The target was a PqqD family protein from Sphingomonas sp.

Target sequence: MQNFETDHGLLIGSITPNPDMLSTELDGDVVLMSAEQGRYYALDAVASSVWRRLDAGLTGEALIADLVADFQGNSEQIRADVLALLRNWLKEGLVRVDA

Starting binder: MKFRFIYYVNGEKKSVEIEENEVDEETEKYKEELKNSPSYQLILEFDKPDPKGLEIALRILKILQKR

All structures and binding outcomes were computed, not measured, and may be mistaken.

## Variant 1

Y8M, P49G and L54Y replaced binder Tyr8, which lay against target Asn88 and hydrogen-bonded to Glu92; Pro49, which grazed target Gly38; and Leu54, which rested on target Thr24 and Val31. This variant was predicted to bind far less tightly than the incumbent, the starting design. It had no reliable placement on the target, so no single replacement could be blamed.

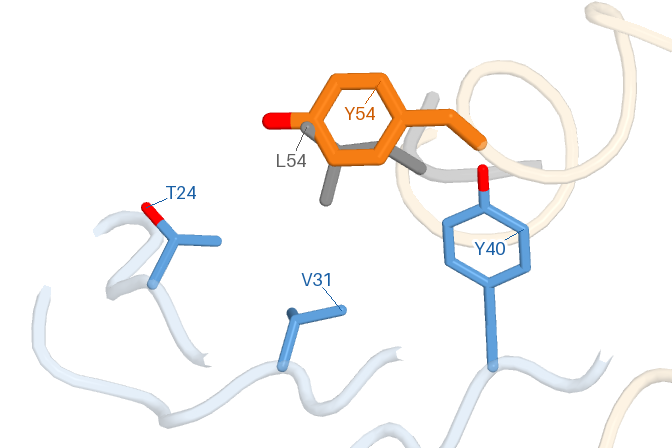
L54Y beside target Thr24, Val31 and Tyr40, with the old side chain gray, the new one orange and target residues blue. Each close-up shows one of several predicted models, with close polar atoms joined by dashes; a bond that most other predictions lack is treated as absent in the text.

## Variant 2

Y40R, I43V and L44Q altered the binder's third strand. Its Tyr40 had contacted target Asp44, Ile43 had covered target Arg39, Tyr41 and Glu92, and Leu44 had met target Tyr40. The result was modelled as a much looser binder than the incumbent. No dependable complex emerged to show why.

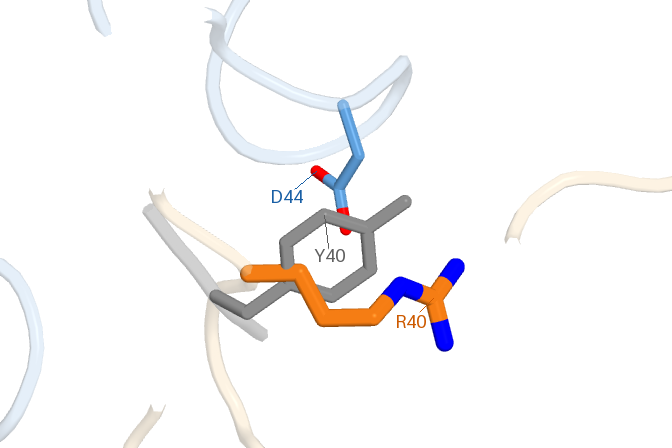
Y40R next to target Asp44.

## Variant 3

L44Y alone replaced binder Leu44, which leaned on target Tyr40 and shared a backbone hydrogen bond with it. Predicted binding trailed far behind that of the incumbent. The binder's position became uncertain. Since tyrosine can make the same backbone bond, its bulky ring was the likely obstacle.

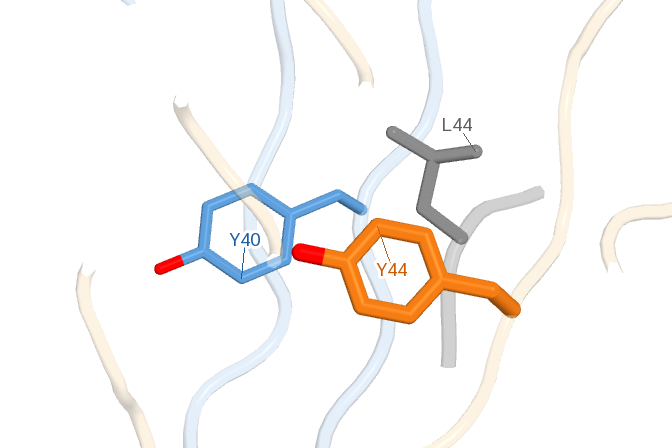
L44Y next to target Tyr40.

## Variant 4

Y8F, K13E and L42I came together. Binder Tyr8 had touched target Asn88 and Glu92, Lys13 had sat near the similarly charged target Arg39, and Leu42 had paired backbones with target Ala42. The computed effect on binding was favorable, and all three replacements entered the incumbent.

Phe8 gave up the bond to target Glu92 but lay against Ala84 and Asn88. Glu13 brushed target Asn88, and Ile42 kept the pairing. Relief of charge repulsion and the phenyl ring's fit may both have helped, but neither was isolated.

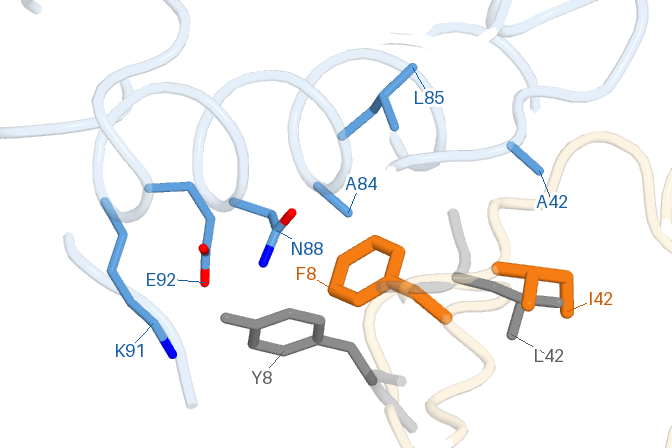
Y8F and L42I among target Ala42, Ala84, Asn88 and Glu92.

## Variant 5

Y40F removed the hydroxyl from binder Tyr40, which rested on target Asp44 and hydrogen-bonded to it through the backbone. The replacement appeared to leave predicted affinity higher, and it was kept.

Phe40 retained the backbone pairing and also reached target Val46, Ala47, Asp81 and Leu85. Without a polar tip to bury, the ring probably settled more easily into this largely nonpolar patch.

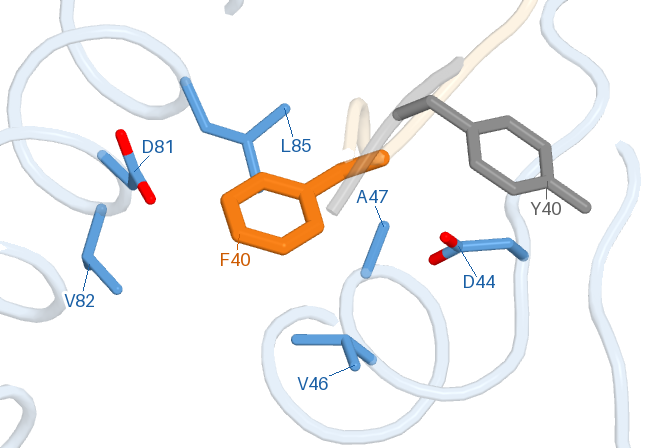
Y40F among target Asp44, Val46, Ala47, Asp81 and Leu85.

## Variant 6

I43Y, G53N and K62N replaced binder Ile43, which lay on target Arg39 and Tyr41; Gly53, which skimmed target Tyr40; and Lys62, which leaned on target Leu26. Taken together, they were expected to make binding far weaker than the incumbent's. No trustworthy bound arrangement was found. Crowding by the tyrosine was one possible, untested cause.

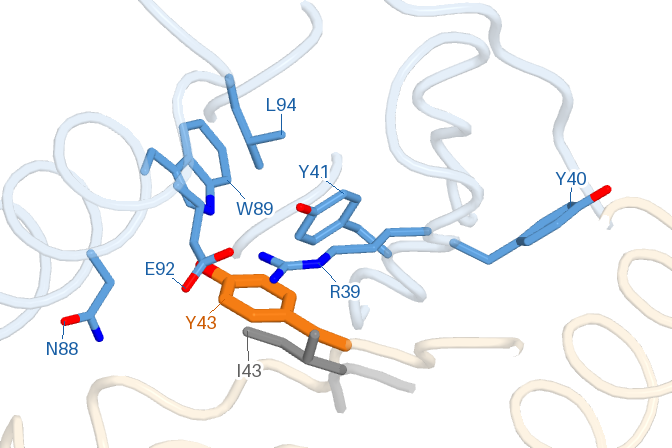
I43Y near target Arg39, Tyr41, Trp89 and Glu92.

## Variant 7

P38F replaced binder Pro38, which had no consistent target contact in the incumbent. The resulting design was predicted to be a tighter binder and became the incumbent.

Phe38 nestled against target Val46, Phe71, Asp81 and Val82. The binder shifted, bringing its Phe8 onto target Ala84 and Leu85 while its Phe40 left target Val46, Ala47 and Asp81. Covering a mostly hydrophobic site with the new ring probably outweighed those losses.

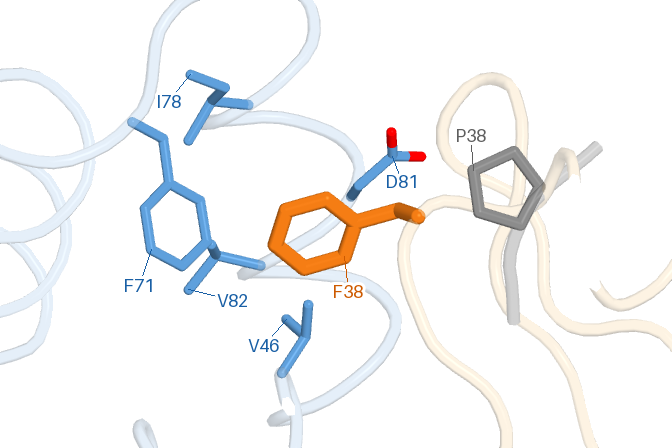
P38F among target Val46, Phe71, Asp81 and Val82.

## Variant 8

F38Q put a polar amide in place of the binder ring that touched target Val46, Phe71, Asp81 and Val82. Modelled binding fell short of the incumbent's, so Phe38 stayed.

Gln38 lay against target Gln77 and Ile78 instead, with a backbone hydrogen bond to Asp81, and binder Phe46 also lost contacts. The new bond apparently could not repay the lost hydrophobic burial.

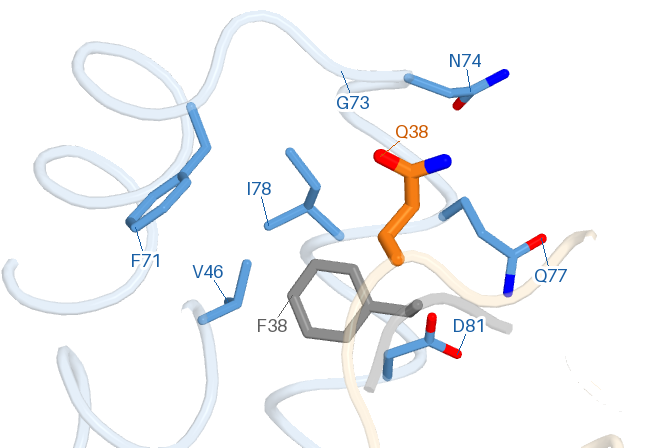
F38Q with target Val46, Phe71, Gln77, Ile78 and Asp81.

## Variant 9

E45S shortened binder Glu45, which lay along target Arg39 and formed a salt bridge with it. The predicted effect on binding was roughly neutral, and the incumbent stood.

Ser45 only brushed target Gly38 and Arg39. The bridge was probably worth little, as is common where water competes for both charges.

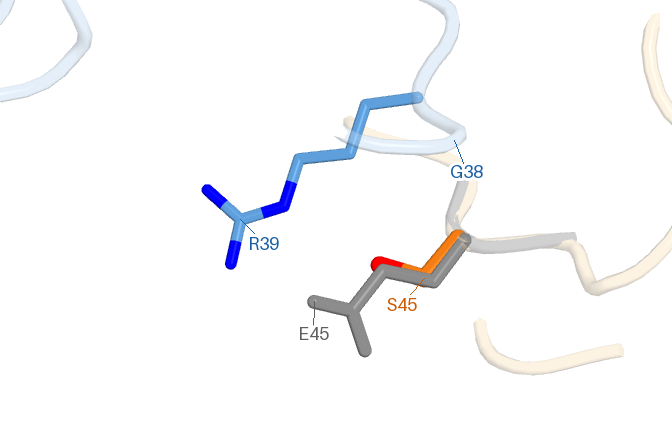
E45S beside target Gly38 and Arg39.

## Variant 10

G11Y, E13D and F40L were combined. The backbone of binder Gly11 had hydrogen-bonded to target Asp81 and Arg87, Glu13 had bonded to target Asn88 and formed a salt bridge with Lys91, and Phe40 had paired with target Asp44. Together they seemed to leave computed affinity far lower.

The variant could not be placed with confidence. The loop may have needed glycine's flexibility, but the shorter acid or the lost ring could also have been responsible.

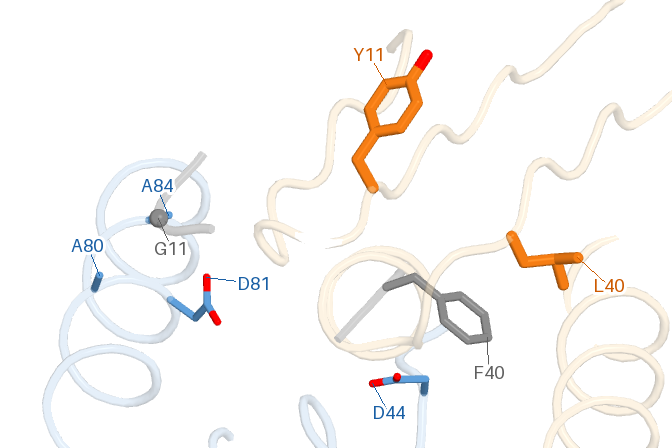
F40L and G11Y, with the variant laid onto the earlier design's pose, near target Asp44, Ala80, Asp81 and Ala84.

## Variant 11

L61A trimmed Leu61 in the binder's second helix, where it touched target Asp29, Ala42, Leu43 and Asp44. Taken alone, it was predicted to bind the target less tightly than the incumbent and was dropped.

Ala61 made no lasting contact, and binder Gln65 lost its hydrogen bonds to target Asp29 and Ala45. Leucine's nonpolar reach likely held this end of the helix against the target.

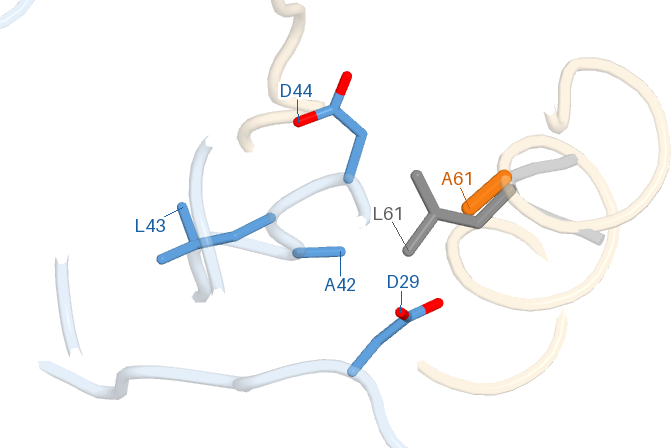
L61A with target Asp29, Ala42, Leu43 and Asp44.

## Variant 12

R4K, I6V and L44I replaced binder Arg4, close to the positive target Arg39; Ile6, which grazed target Asn88; and Leu44, which lay on and paired with target Tyr40. The result was modelled as a tighter binder than the incumbent, and all three were carried forward.

Each new residue kept essentially the same relationship to the target, including the like-charge approach at Lys4. The contacts did not explain the gain.

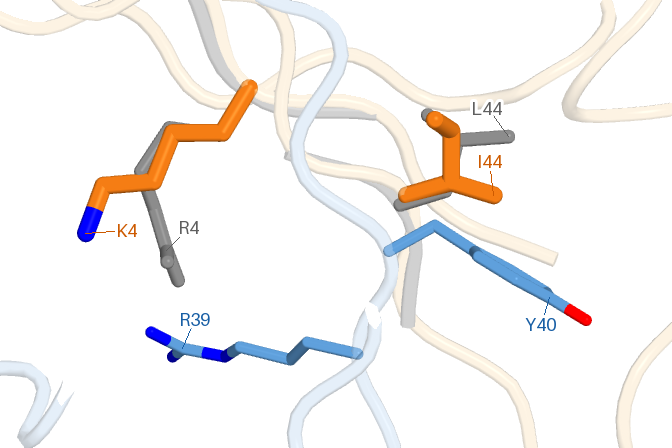
L44I and R4K near target Arg39 and Tyr40.

## Variant 13

E28K and K35R changed the binder's first helix at positions without persistent target contact, while I44L reverted the isoleucine resting on target Tyr40. Predicted binding resembled that of the incumbent, which was retained.

Lys28 and Arg35 remained uninvolved, and Leu44 made the same contacts as isoleucine. Either isomer therefore seemed acceptable there, although the accompanying replacements could have masked a difference.

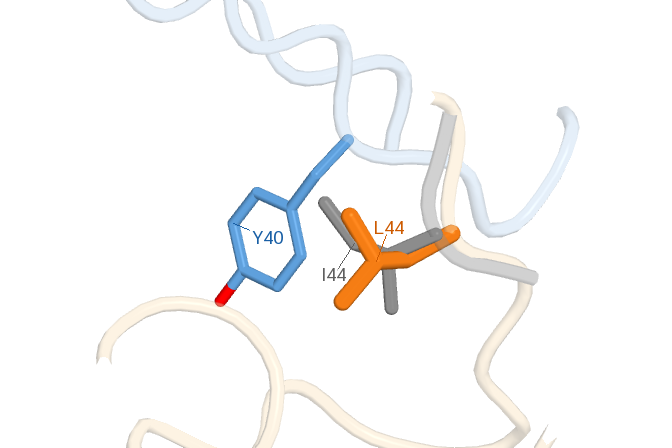
I44L next to target Tyr40.

## Variant 14

F8L, I44V and E45Q replaced binder Phe8, which covered target Ala84, Leu85 and Asn88; Ile44, which leaned on target Tyr40; and Glu45, the salt-bridge partner of target Arg39. The computed effect on binding was strongly detrimental.

Leu8 scarcely reached target Asn88, Val44 kept only its backbone bond, and Gln45 hydrogen-bonded to target Gln37 and Arg39. Binder Asn10 and Gly11 lost their backbone bonds to the target. Since serine had been tolerated at position 45, the two smaller hydrophobic side chains were the likelier causes.

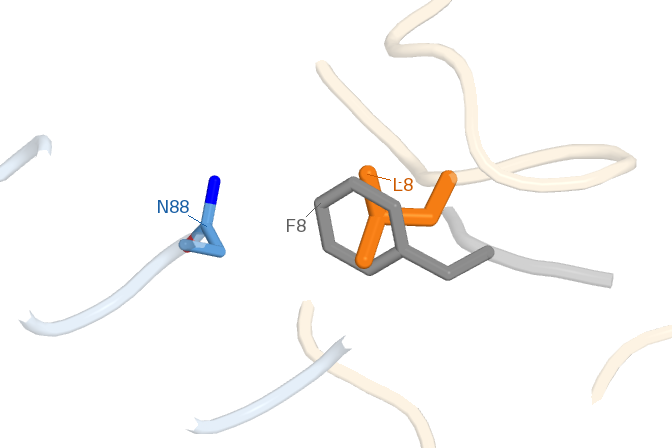
F8L beside target Asn88, with the old binder laid onto the new pose.

## Variant 15

E45A removed the binder carboxylate that paired with target Arg39. It appeared to leave predicted affinity about where it was, and Glu45 stayed.

Ala45 made only glancing contact with target Gly38 and Arg39. Like serine before it, alanine suggested that this salt bridge was dispensable.

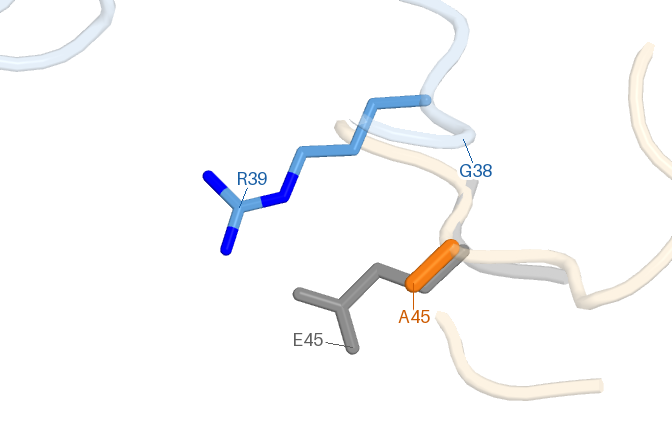
E45A beside target Gly38 and Arg39.

## Variant 16

F8Y, F38K and F46L replaced three binder rings: Phe8 on target Ala84, Leu85 and Asn88; Phe38 on target Val46, Phe71, Asp81 and Val82; and Phe46 on target Tyr40. The variant was expected to bind much less tightly than the incumbent.

Tyr8 touched only target Asn88, and Lys38 only target Asp81, with which it formed a salt bridge. Leu46 stayed on target Tyr40 and gained a backbone bond to Gly38. Lost nonpolar contact probably outweighed the new polar bonds, though individual effects were unresolved.

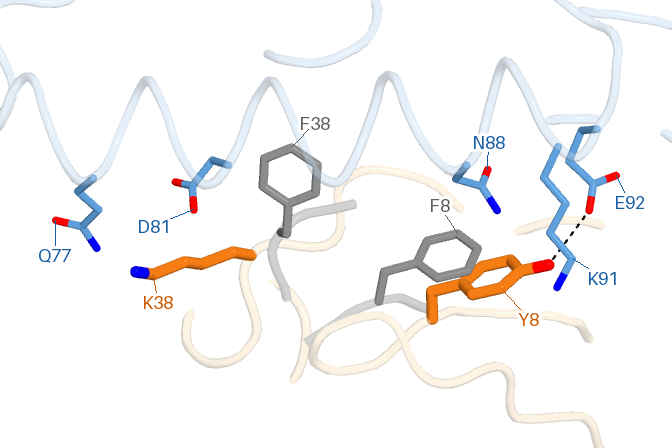
F38K and F8Y near target Gln77, Asp81, Asn88 and Glu92, with the old binder laid onto the new pose.

## Variant 17

S39A removed the hydroxyl of binder Ser39, which touched target Val46 and hydrogen-bonded to Asp44 and the Ala47 backbone. The result was predicted to be about as tight a binder as the incumbent and was not adopted.

Ala39 sat against target Val46 and Ala47, and this nonpolar contact may have offset the missing hydrogen bonds.

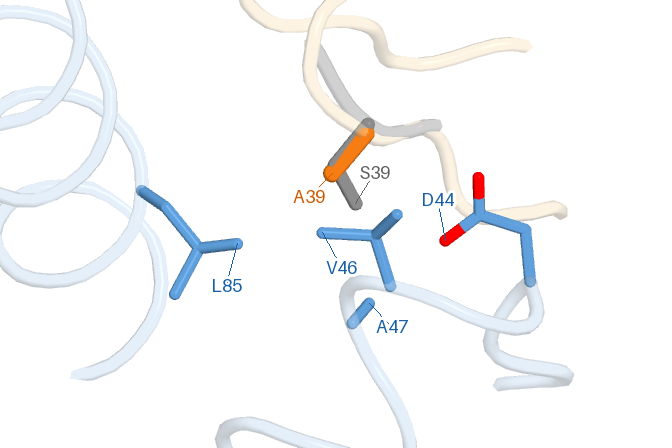
S39A among target Asp44, Val46, Ala47 and Leu85.

## The resulting design

Variant 12 was the best overall, with predicted binding far better than the starting design's. It carried R4K, I6V, Y8F, K13E, P38F, Y40F, L42I and L44I.

Final binder: MKFKFVYFVNGEEKSVEIEENEVDEETEKYKEELKNSFSFQIIIEFDKPDPKGLEIALRILKILQKR

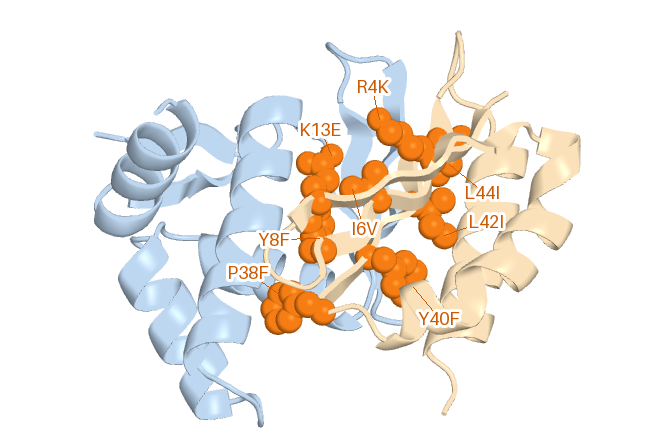
The whole final complex, with the target pale blue, the binder pale orange and side chains that differ from the start as orange spheres.

## What the predictions favored

The predictions favored a binder strand whose positions 40, 42 and 44 paired backbones with target Asp44, Ala42 and Tyr40, surrounded by hydrophobic contacts. Single replacements supported phenylalanine at binder position 38, against target Val46, Phe71 and Val82; phenylalanine over tyrosine at 40; and leucine at 61, against target Ala42 and Leu43. Binder position 44 suited leucine or isoleucine. Binder Phe8, on target Ala84 and Leu85, and Glu13, near target Lys91, were supported only in combination with other changes.

Binder positions 39 and 45 tolerated alanine despite losing polar bonds. The predictions argued against tyrosine at 44, a polar residue at 38 and trimming Leu61, and, less directly, against shrinking Phe8 or Ile44 or enlarging Gly11.